A helical minibinder for the single-stranded DNA-binding protein of Lawsonella

One tyrosine stood out on the target, the single-stranded DNA-binding protein of Lawsonella. It sat on a strand, where all three helices of a 79-residue minibinder met it. Every structure and binding effect described here was computed, not measured.

Target sequence: MTIPRIAGIFRLTRDPELRFTQSGKTVATLGLAASDSRKDESGNRQKLSTLFIEANLWGTPAEIVNNSCSKGDELYVAGTPYTEQWQDKNGNNRSTIKLHAYAVKPIQKPQDNNQQNNDVWGSQPSQDFGSIDQPPF

Starting binder: GGSSKLKSKKEKELEEKIEKFQKKANKFLDKAEKNYKKKNGKLSREAIEKKFEKAADKTFKPFEKEFAKLMEALDKLLQ

In silico complex, binder last:
């Protein structure tokens, strides 16, 4: 295989945008971000690096993501990258890397949006050394 | 005319194949999540990420060439 896959957990940088093709199929455009991070000495998460990439997703999966996901939500995404090229308004050649997504799975917690105590992630310590080598995968 | 109608029919056929592939791939992710929940009772973000990465390596790698061919065919048709 000459073009590698991109896959992992991403966060939506904006609400999904849905459009229709001439044939009536749906396409969602997803603004995605992924970050490496680590905890500092105070226990706060610090970002090390960030990837921003735009993905397209077709059909019923696109409709589901558009109806169930909003800015800030997390998704598992897998797809094949490609380079999109164009000329800008000044005539300069421009390019960006985009993603043809073939698999998207929202990662949601079952919590009510009206609850004020919804931050479970930041209070859990990483103290279980045995769980790093979990055999169940 | 006729060439415009033929192009739209081919576009629709390719789009349907792409959608079917994406549905199949997402079903594998749903199955992986259900199996993990059944075994462990709870999902952690880390466990979900590792499980999906393993599924991608085993399940999706053989289909990546098929998906790439479908997208290439669609790109050529839409030129």
């Amino acid at each position: 295989m000459t073009i590698p896959r991109i896959a992992g957990i991403f966060r939506l940088t904006r609400d999904p945008e849905l459009r229709f093709t001439q044939s009536g199929k749906t396409v969602a455009t997803l603004g995605l971000a992924a970050s490496d991070s680590r905890k500092d000495e105070s226990g706060n998460r610090q970002k090390l690096s960030t990837l921003f990439i735009e993905a397209n997703l077709w059909g019923t999966p696109a409709e589901i993501v558009n109806n169930s996901c909003s800015k800030g939500d997390e998704l598992y995404v897998a797809g094949t990258p490609y380079t999109e090229q164009w000329q800008d308004k000044n005539g300069n050649n421009r390019s960006t890397i985009k993603l043809h997504a073939y698999a998207v799975k929202p990662i949601q917690k079952p919590q009510d949006n009206n609850q004020q105590n919804n931050d479970v992630w930041g209070s859990q310590p990483s103290q279980d050394f045995g769980s790093i080598d979990q055999p169940p995968f | 005319g006729g060439s415009s109608k033929l192009k739209s029919k081919k576009e629709k056929e390719l789009e349907e194949k792409i959608e079917k592939f994406q549905k199949k791939a997402n079903k594998f992710l749903d199955k992986a999540e259900k199996n993990y929940k059944k075994k462990n009772g709870k999902l952690s973000r880390e466990a979900i990420e590792k499980k999906f990465e393993k599924a991608a390596d085993k399940t999706f790698k053989p289909f990546e060439k098929e998906f790439a061919k479908l997208m290439e065919a669609l790109d050529k048709l839409l030129q």

That tyrosine was target Y102. Binder helix 1 also ran past target K25, W58 and T60, while helix 2 faced target R5 and Y76. Each candidate was made from the working design, the best so far, and compared with it.

In the E16→D and E64→L variant, the binder's predicted hold on the target was stronger. On helix 1, E16 had only grazed target K25, whereas D16 formed a salt bridge with it. On helix 3, L64 still packed against target R5 and Y102 but gave up the glutamate's salt bridge and hydrogen bond. Neither mutation was tested alone, and both were kept.

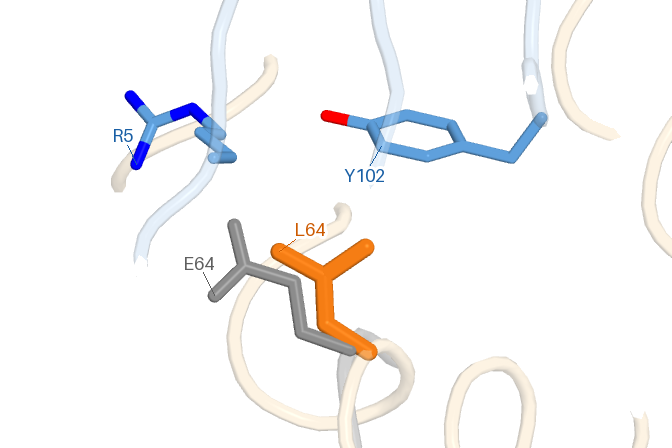
E64→L beside target R5 and Y102, with the old binder laid onto the new pose, the old side chain gray, the new one orange and target residues blue. These views use one predicted model apiece and draw its polar contacts as dashes; only those that persist from model to model count as bonds in the text.

The E33→D and F52→M candidate was predicted to perform worse than the working design. D33 on helix 1 retained the salt bridge to target K105, and M52 on helix 2 lay against target Y76 and K105 as phenylalanine had. These unchanged contacts did not explain the loss, and the pair was dropped.

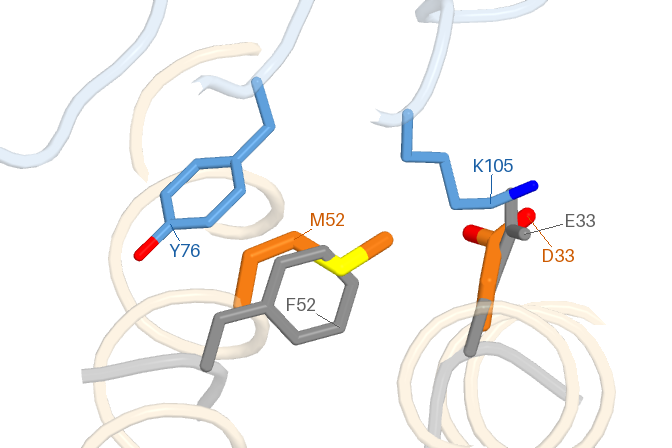
F52→M and E33→D with target Y76 and K105.

For F67→W on helix 3, the computed verdict was little change. Tryptophan preserved the packing against target H100, A101 and Y102, and its larger ring, which carries an NH donor, reached target T80 and hydrogen-bonded to it. Binder M71, however, lost touch with target W58. F67 stayed.

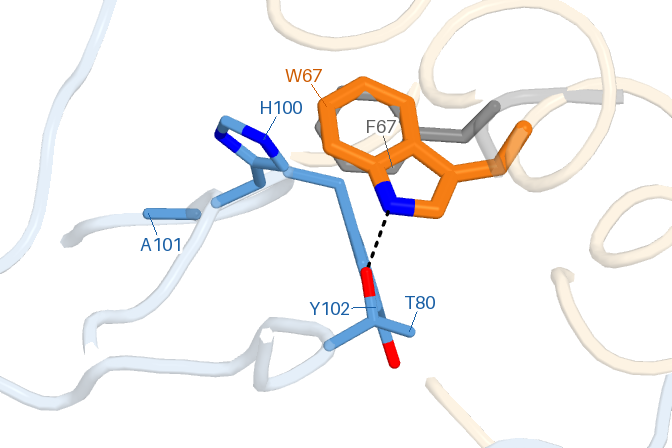
F67→W with target T80, H100, A101 and Y102.

Carrying E53→D on helix 2, the binder was expected to bind much like the working design. E53 had brushed target R5 and Y76, while D53 packed against Y76 and hydrogen-bonded to it. The new bond brought no clear advantage, and E53 remained.

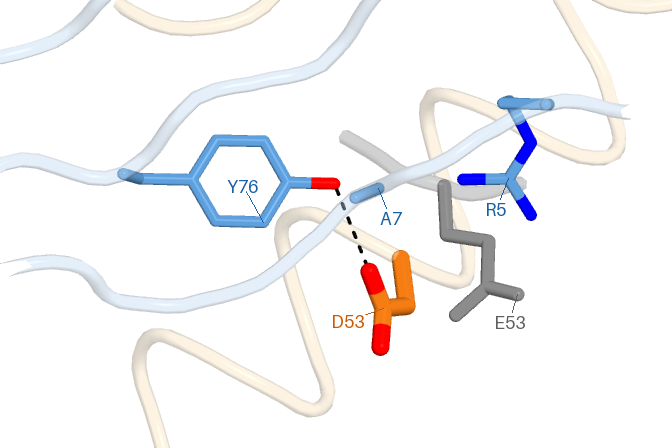
E53→D with target R5, A7 and Y76.

With A47→E, F67→W and M71→P, the modelled hold was weaker, and the candidate was discarded. No reliable pose emerged. A47 on helix 2 had made no lasting contact, and W67 had been tolerated alone. Suspicion therefore fell on proline, which lacks the backbone NH a helix needs and replaced a helix 3 methionine resting on target W58 and H100.

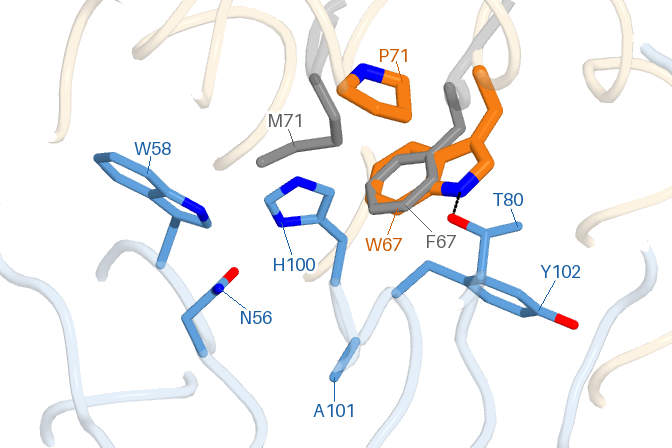
F67→W and M71→P with target N56, W58, T80, H100, A101 and Y102.

The E15→D and F67→I candidate performed far worse in prediction and was rejected. The complex could not be modelled with confidence. E15 on helix 1 had hydrogen-bonded to target T21 and S23 and packed against K25 and W58. Aspartate may have been too short for this, or isoleucine a poor substitute for the ring beside target Y102.

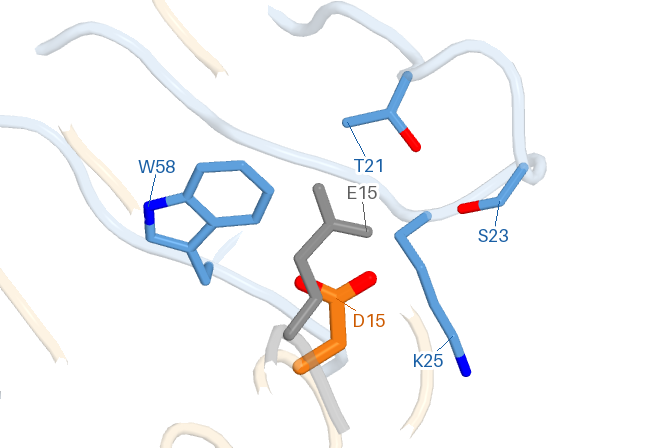
E15→D with target T21, S23, K25 and W58.

Predicted binding improved with S8→I, near the start of helix 1. Serine had scarcely reached target Q22 and S23, but isoleucine packed against both, plausibly covering more of that loop with its larger nonpolar surface. Binder E53 also gained a salt bridge to target R5. I8 joined the working design.

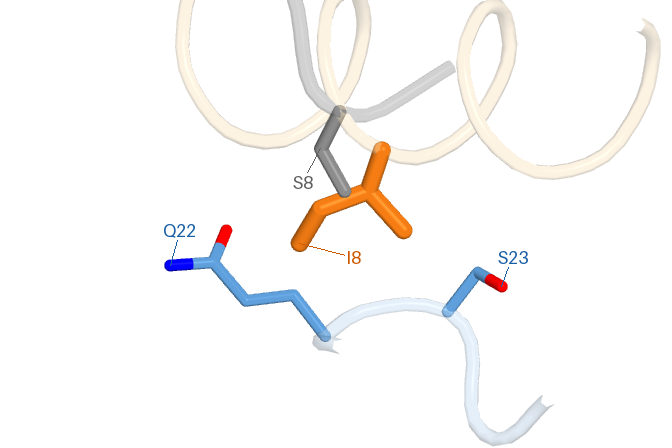
S8→I with target Q22 and S23.

Carrying E53→D and M71→P, the binder was predicted to bind far worse, and neither was kept. E53 had engaged target R5 and Y76, and M71 target W58 and H100, but the variant had no dependable pose. Since D53 alone had been tolerated, a proline-distorted helix was again the likelier cause.

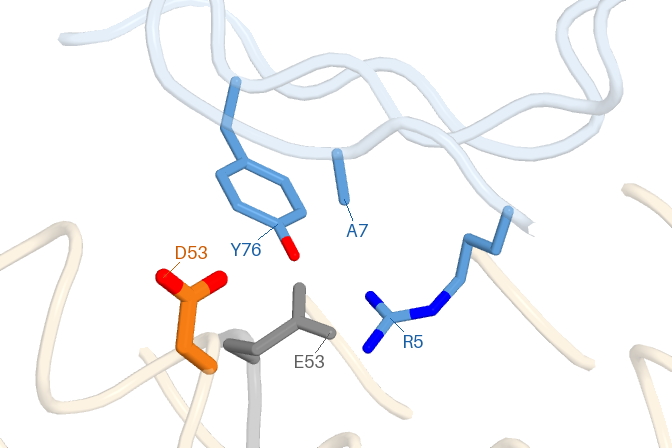
E53→D with target R5, A7 and Y76.

With E53→D alone, the predicted hold was essentially unchanged. Aspartate reproduced the salt bridge to target R5 and the hydrogen bond to Y76, and added packing against that tyrosine. Either acid apparently served, and the working design stood.

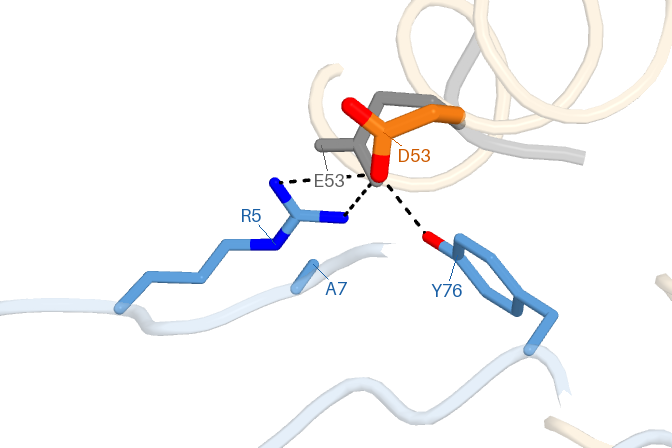
E53→D with target R5, A7 and Y76, the old binder laid onto the new pose.

The E19→M candidate was computed to perform worse than the working design. From helix 1, E19 had formed a salt bridge with target K25 and hydrogen bonds to both the side chain and backbone of target T60. Methionine only packed against target K25, W58 and G59, and the pose shifted. Losing the carboxylate probably removed an anchor, and E19 was retained.

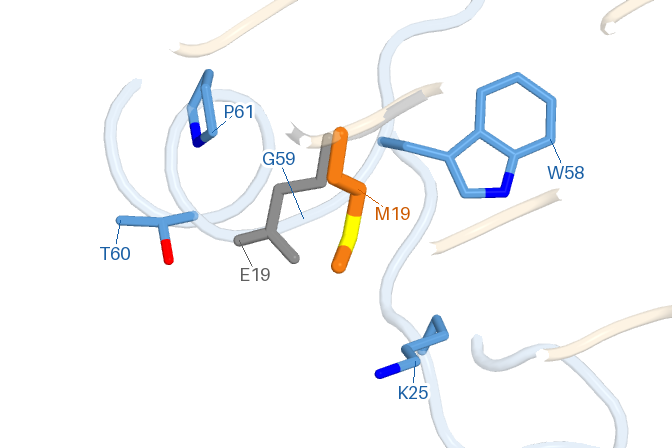
E19→M with target K25, W58, G59, T60 and P61.

Predicted binding held steady with N40→G, in the loop after helix 1. The pose moved, but neither residue made a persistent contact with the target, consistent with the neutral result. N40 stayed.

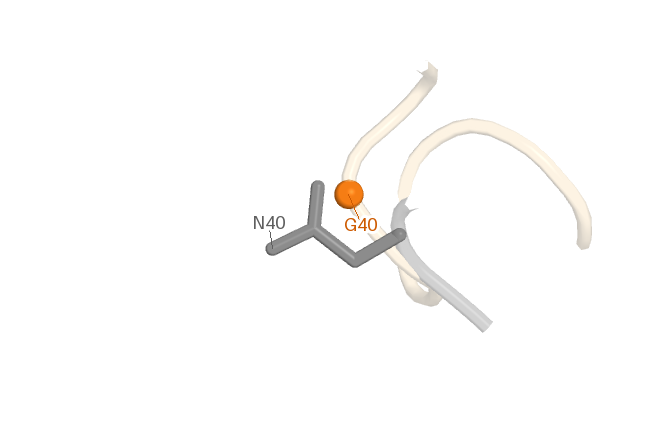
N40→G, with no target residue close enough to draw.

Carrying G41→Y, R45→K and F67→W, the binder was expected to bind better. Loop position 41 made no steady contact before or after. On helix 2, K45 kept arginine's salt bridge to target E74 but not its packing against I9, while W67 again hydrogen-bonded to target T80. The pose shifted, and binder E53 lost its bridge to target R5. W67 alone had been neutral earlier, so no single mutation could be credited. All three went forward.

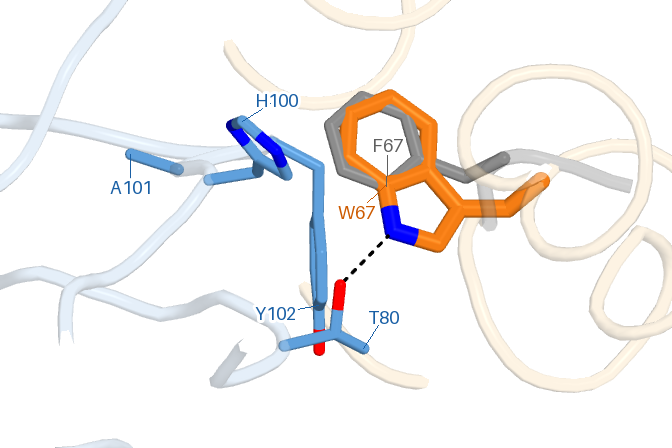
F67→W with target T80, H100, A101 and Y102.

In the L64→R variant, the modelled hold was stronger. By then L64 had no stable contact, whereas arginine reached target T2, near the amino terminus. Binder K23 regained its contact with target T60, and binder E53 its bridge to target R5. The long side chain may have helped by spanning a gap that leucine could not. R64 was adopted.

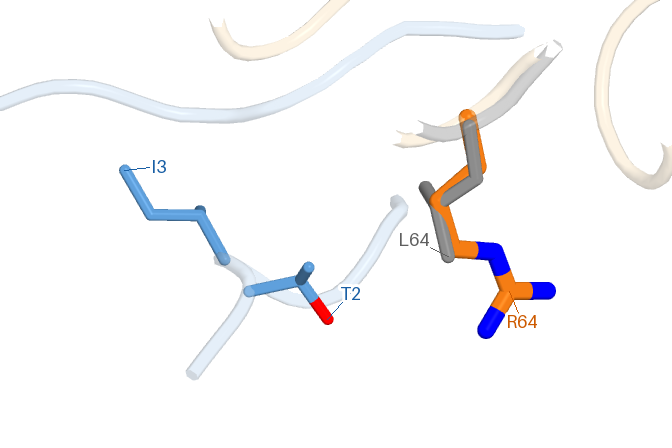
L64→R with target T2 and I3.

On this background, E53→D was predicted to perform on par with the working design. It traded the salt bridge to target R5 for packing and a hydrogen bond at target Y76. The exchange seemed even, and E53 remained.

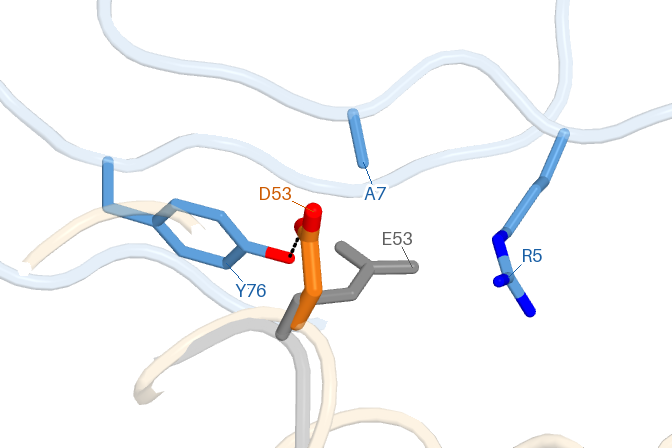
E53→D with target R5, A7 and Y76.

For K45→R with E49→Q, both on helix 2, the computed verdict was again little change. R45 preserved the bridge to target E74. Q49 packed against target G8, I9 and Y76 as glutamate had, and added a hydrogen bond to the I9 backbone, but binder E53 lost its bridge to target R5. The pair was not kept.

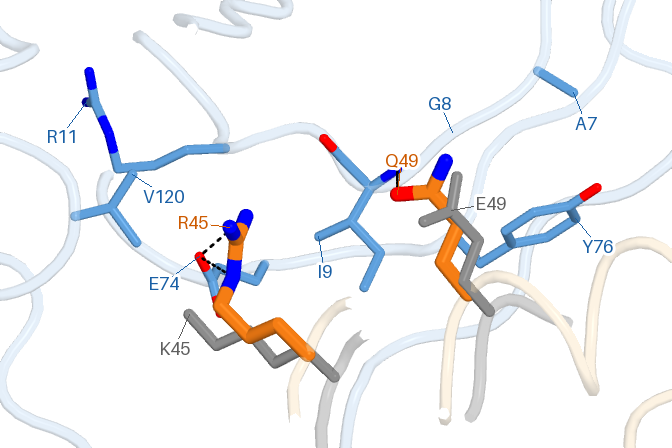
E49→Q and K45→R with target A7, G8, I9, R11, E74, Y76 and V120.

Carrying F52→M and M71→L, the binder was predicted to bind better. M52 stayed against target Y76 and K105 but lost phenylalanine's contact with I107, and L71 rested on target H100 as methionine had. The contacts offered no clear explanation. M52 had earlier belonged to a losing pair, so its own contribution was uncertain. Both mutations were kept.

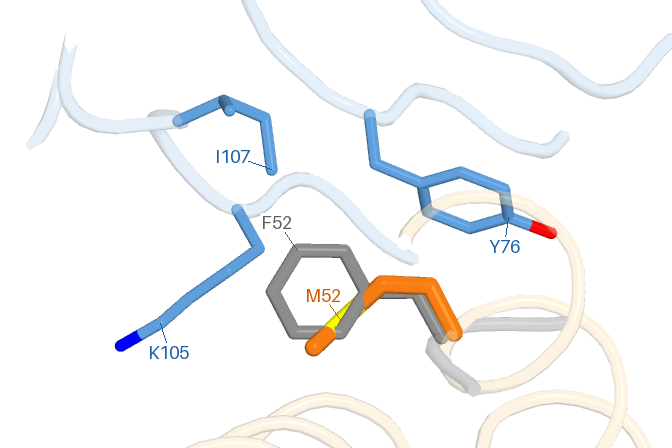
F52→M with target Y76, K105 and I107.

With Q22→P, Y36→E and F60→M, the predicted hold was far weaker, and the candidate was set aside. No trustworthy pose was found. Q22 on helix 1 had hydrogen-bonded to the backbone of target W58 and A101, which proline could not do, and proline may also have bent the helix. Y36 had no steady contact, but F60 on helix 2 had packed against target R5, T80 and Y102, so its replacement could have shared the blame.

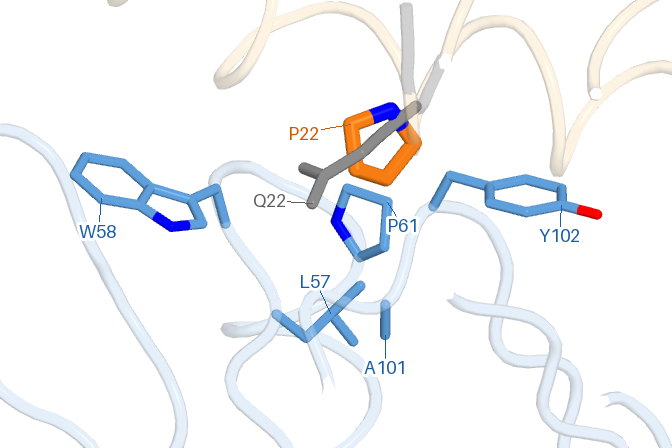
Q22→P with target L57, W58, P61, A101 and Y102.

The E19→L candidate performed far worse in prediction and was dropped. Leucine touched target K25 and W58 but made none of the glutamate's polar bonds to K25 and T60, and neighboring binder residues lost packing too. As with methionine, a nonpolar side chain seemed unable to satisfy this polar spot.

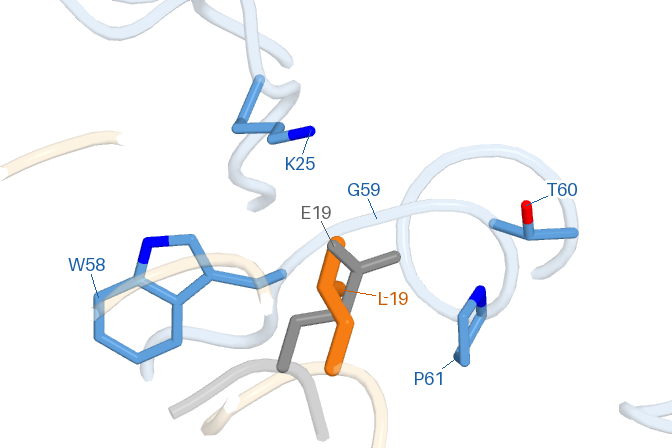
E19→L with target K25, W58, G59, T60 and P61.

The best design overall was the one completed by F52→M and M71→L. It also differed from the start by S8→I, E16→D, G41→Y, R45→K, E64→R and F67→W. Its predicted binding was far better than the starting binder's, and its interface was modelled with confidence.

Final binder: GGSSKLKIKKEKELEDKIEKFQKKANKFLDKAEKNYKKKNYKLSKEAIEKKMEKAADKTFKPFRKEWAKLLEALDKLLQ

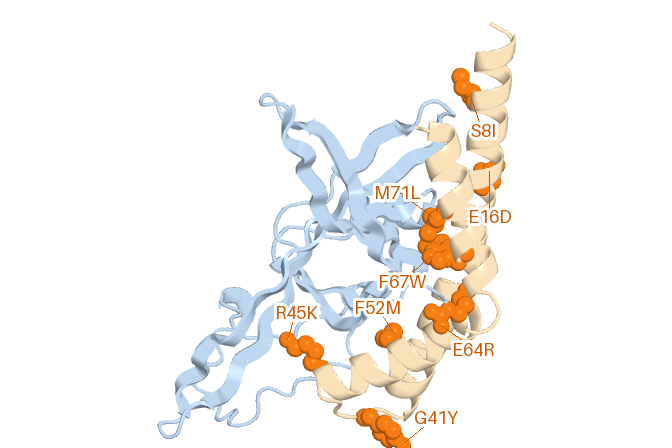
The final complex, with the target pale blue, the binder pale orange and side chains that differ from the start as orange spheres.

The predictions favored a binder that surrounded target Y102 with nonpolar side chains, including aromatics at 21, 60 and 67, and secured this patch with polar bonds. The best-supported requirement was glutamate at binder 19, facing target K25 and T60. Binder E15 and Q22 supplied further hydrogen bonds, though they were changed only alongside other residues. Acids at binder 16, 30, 33, 53 and 57 met target K25, K105 and R5, and a base at 45 met target E74. Either acid sufficed at 53.

At the edges, the predictions favored isoleucine at binder 8, against target S23, and arginine at 64, which in the final model hydrogen-bonded to the backbone of target I3. Nonpolar residues at binder 52 and 71 covered target Y76 and H100. The predictions disfavored nonpolar replacements at 19, every combination that put proline in a helix, and shortening E15 while removing the ring at 67.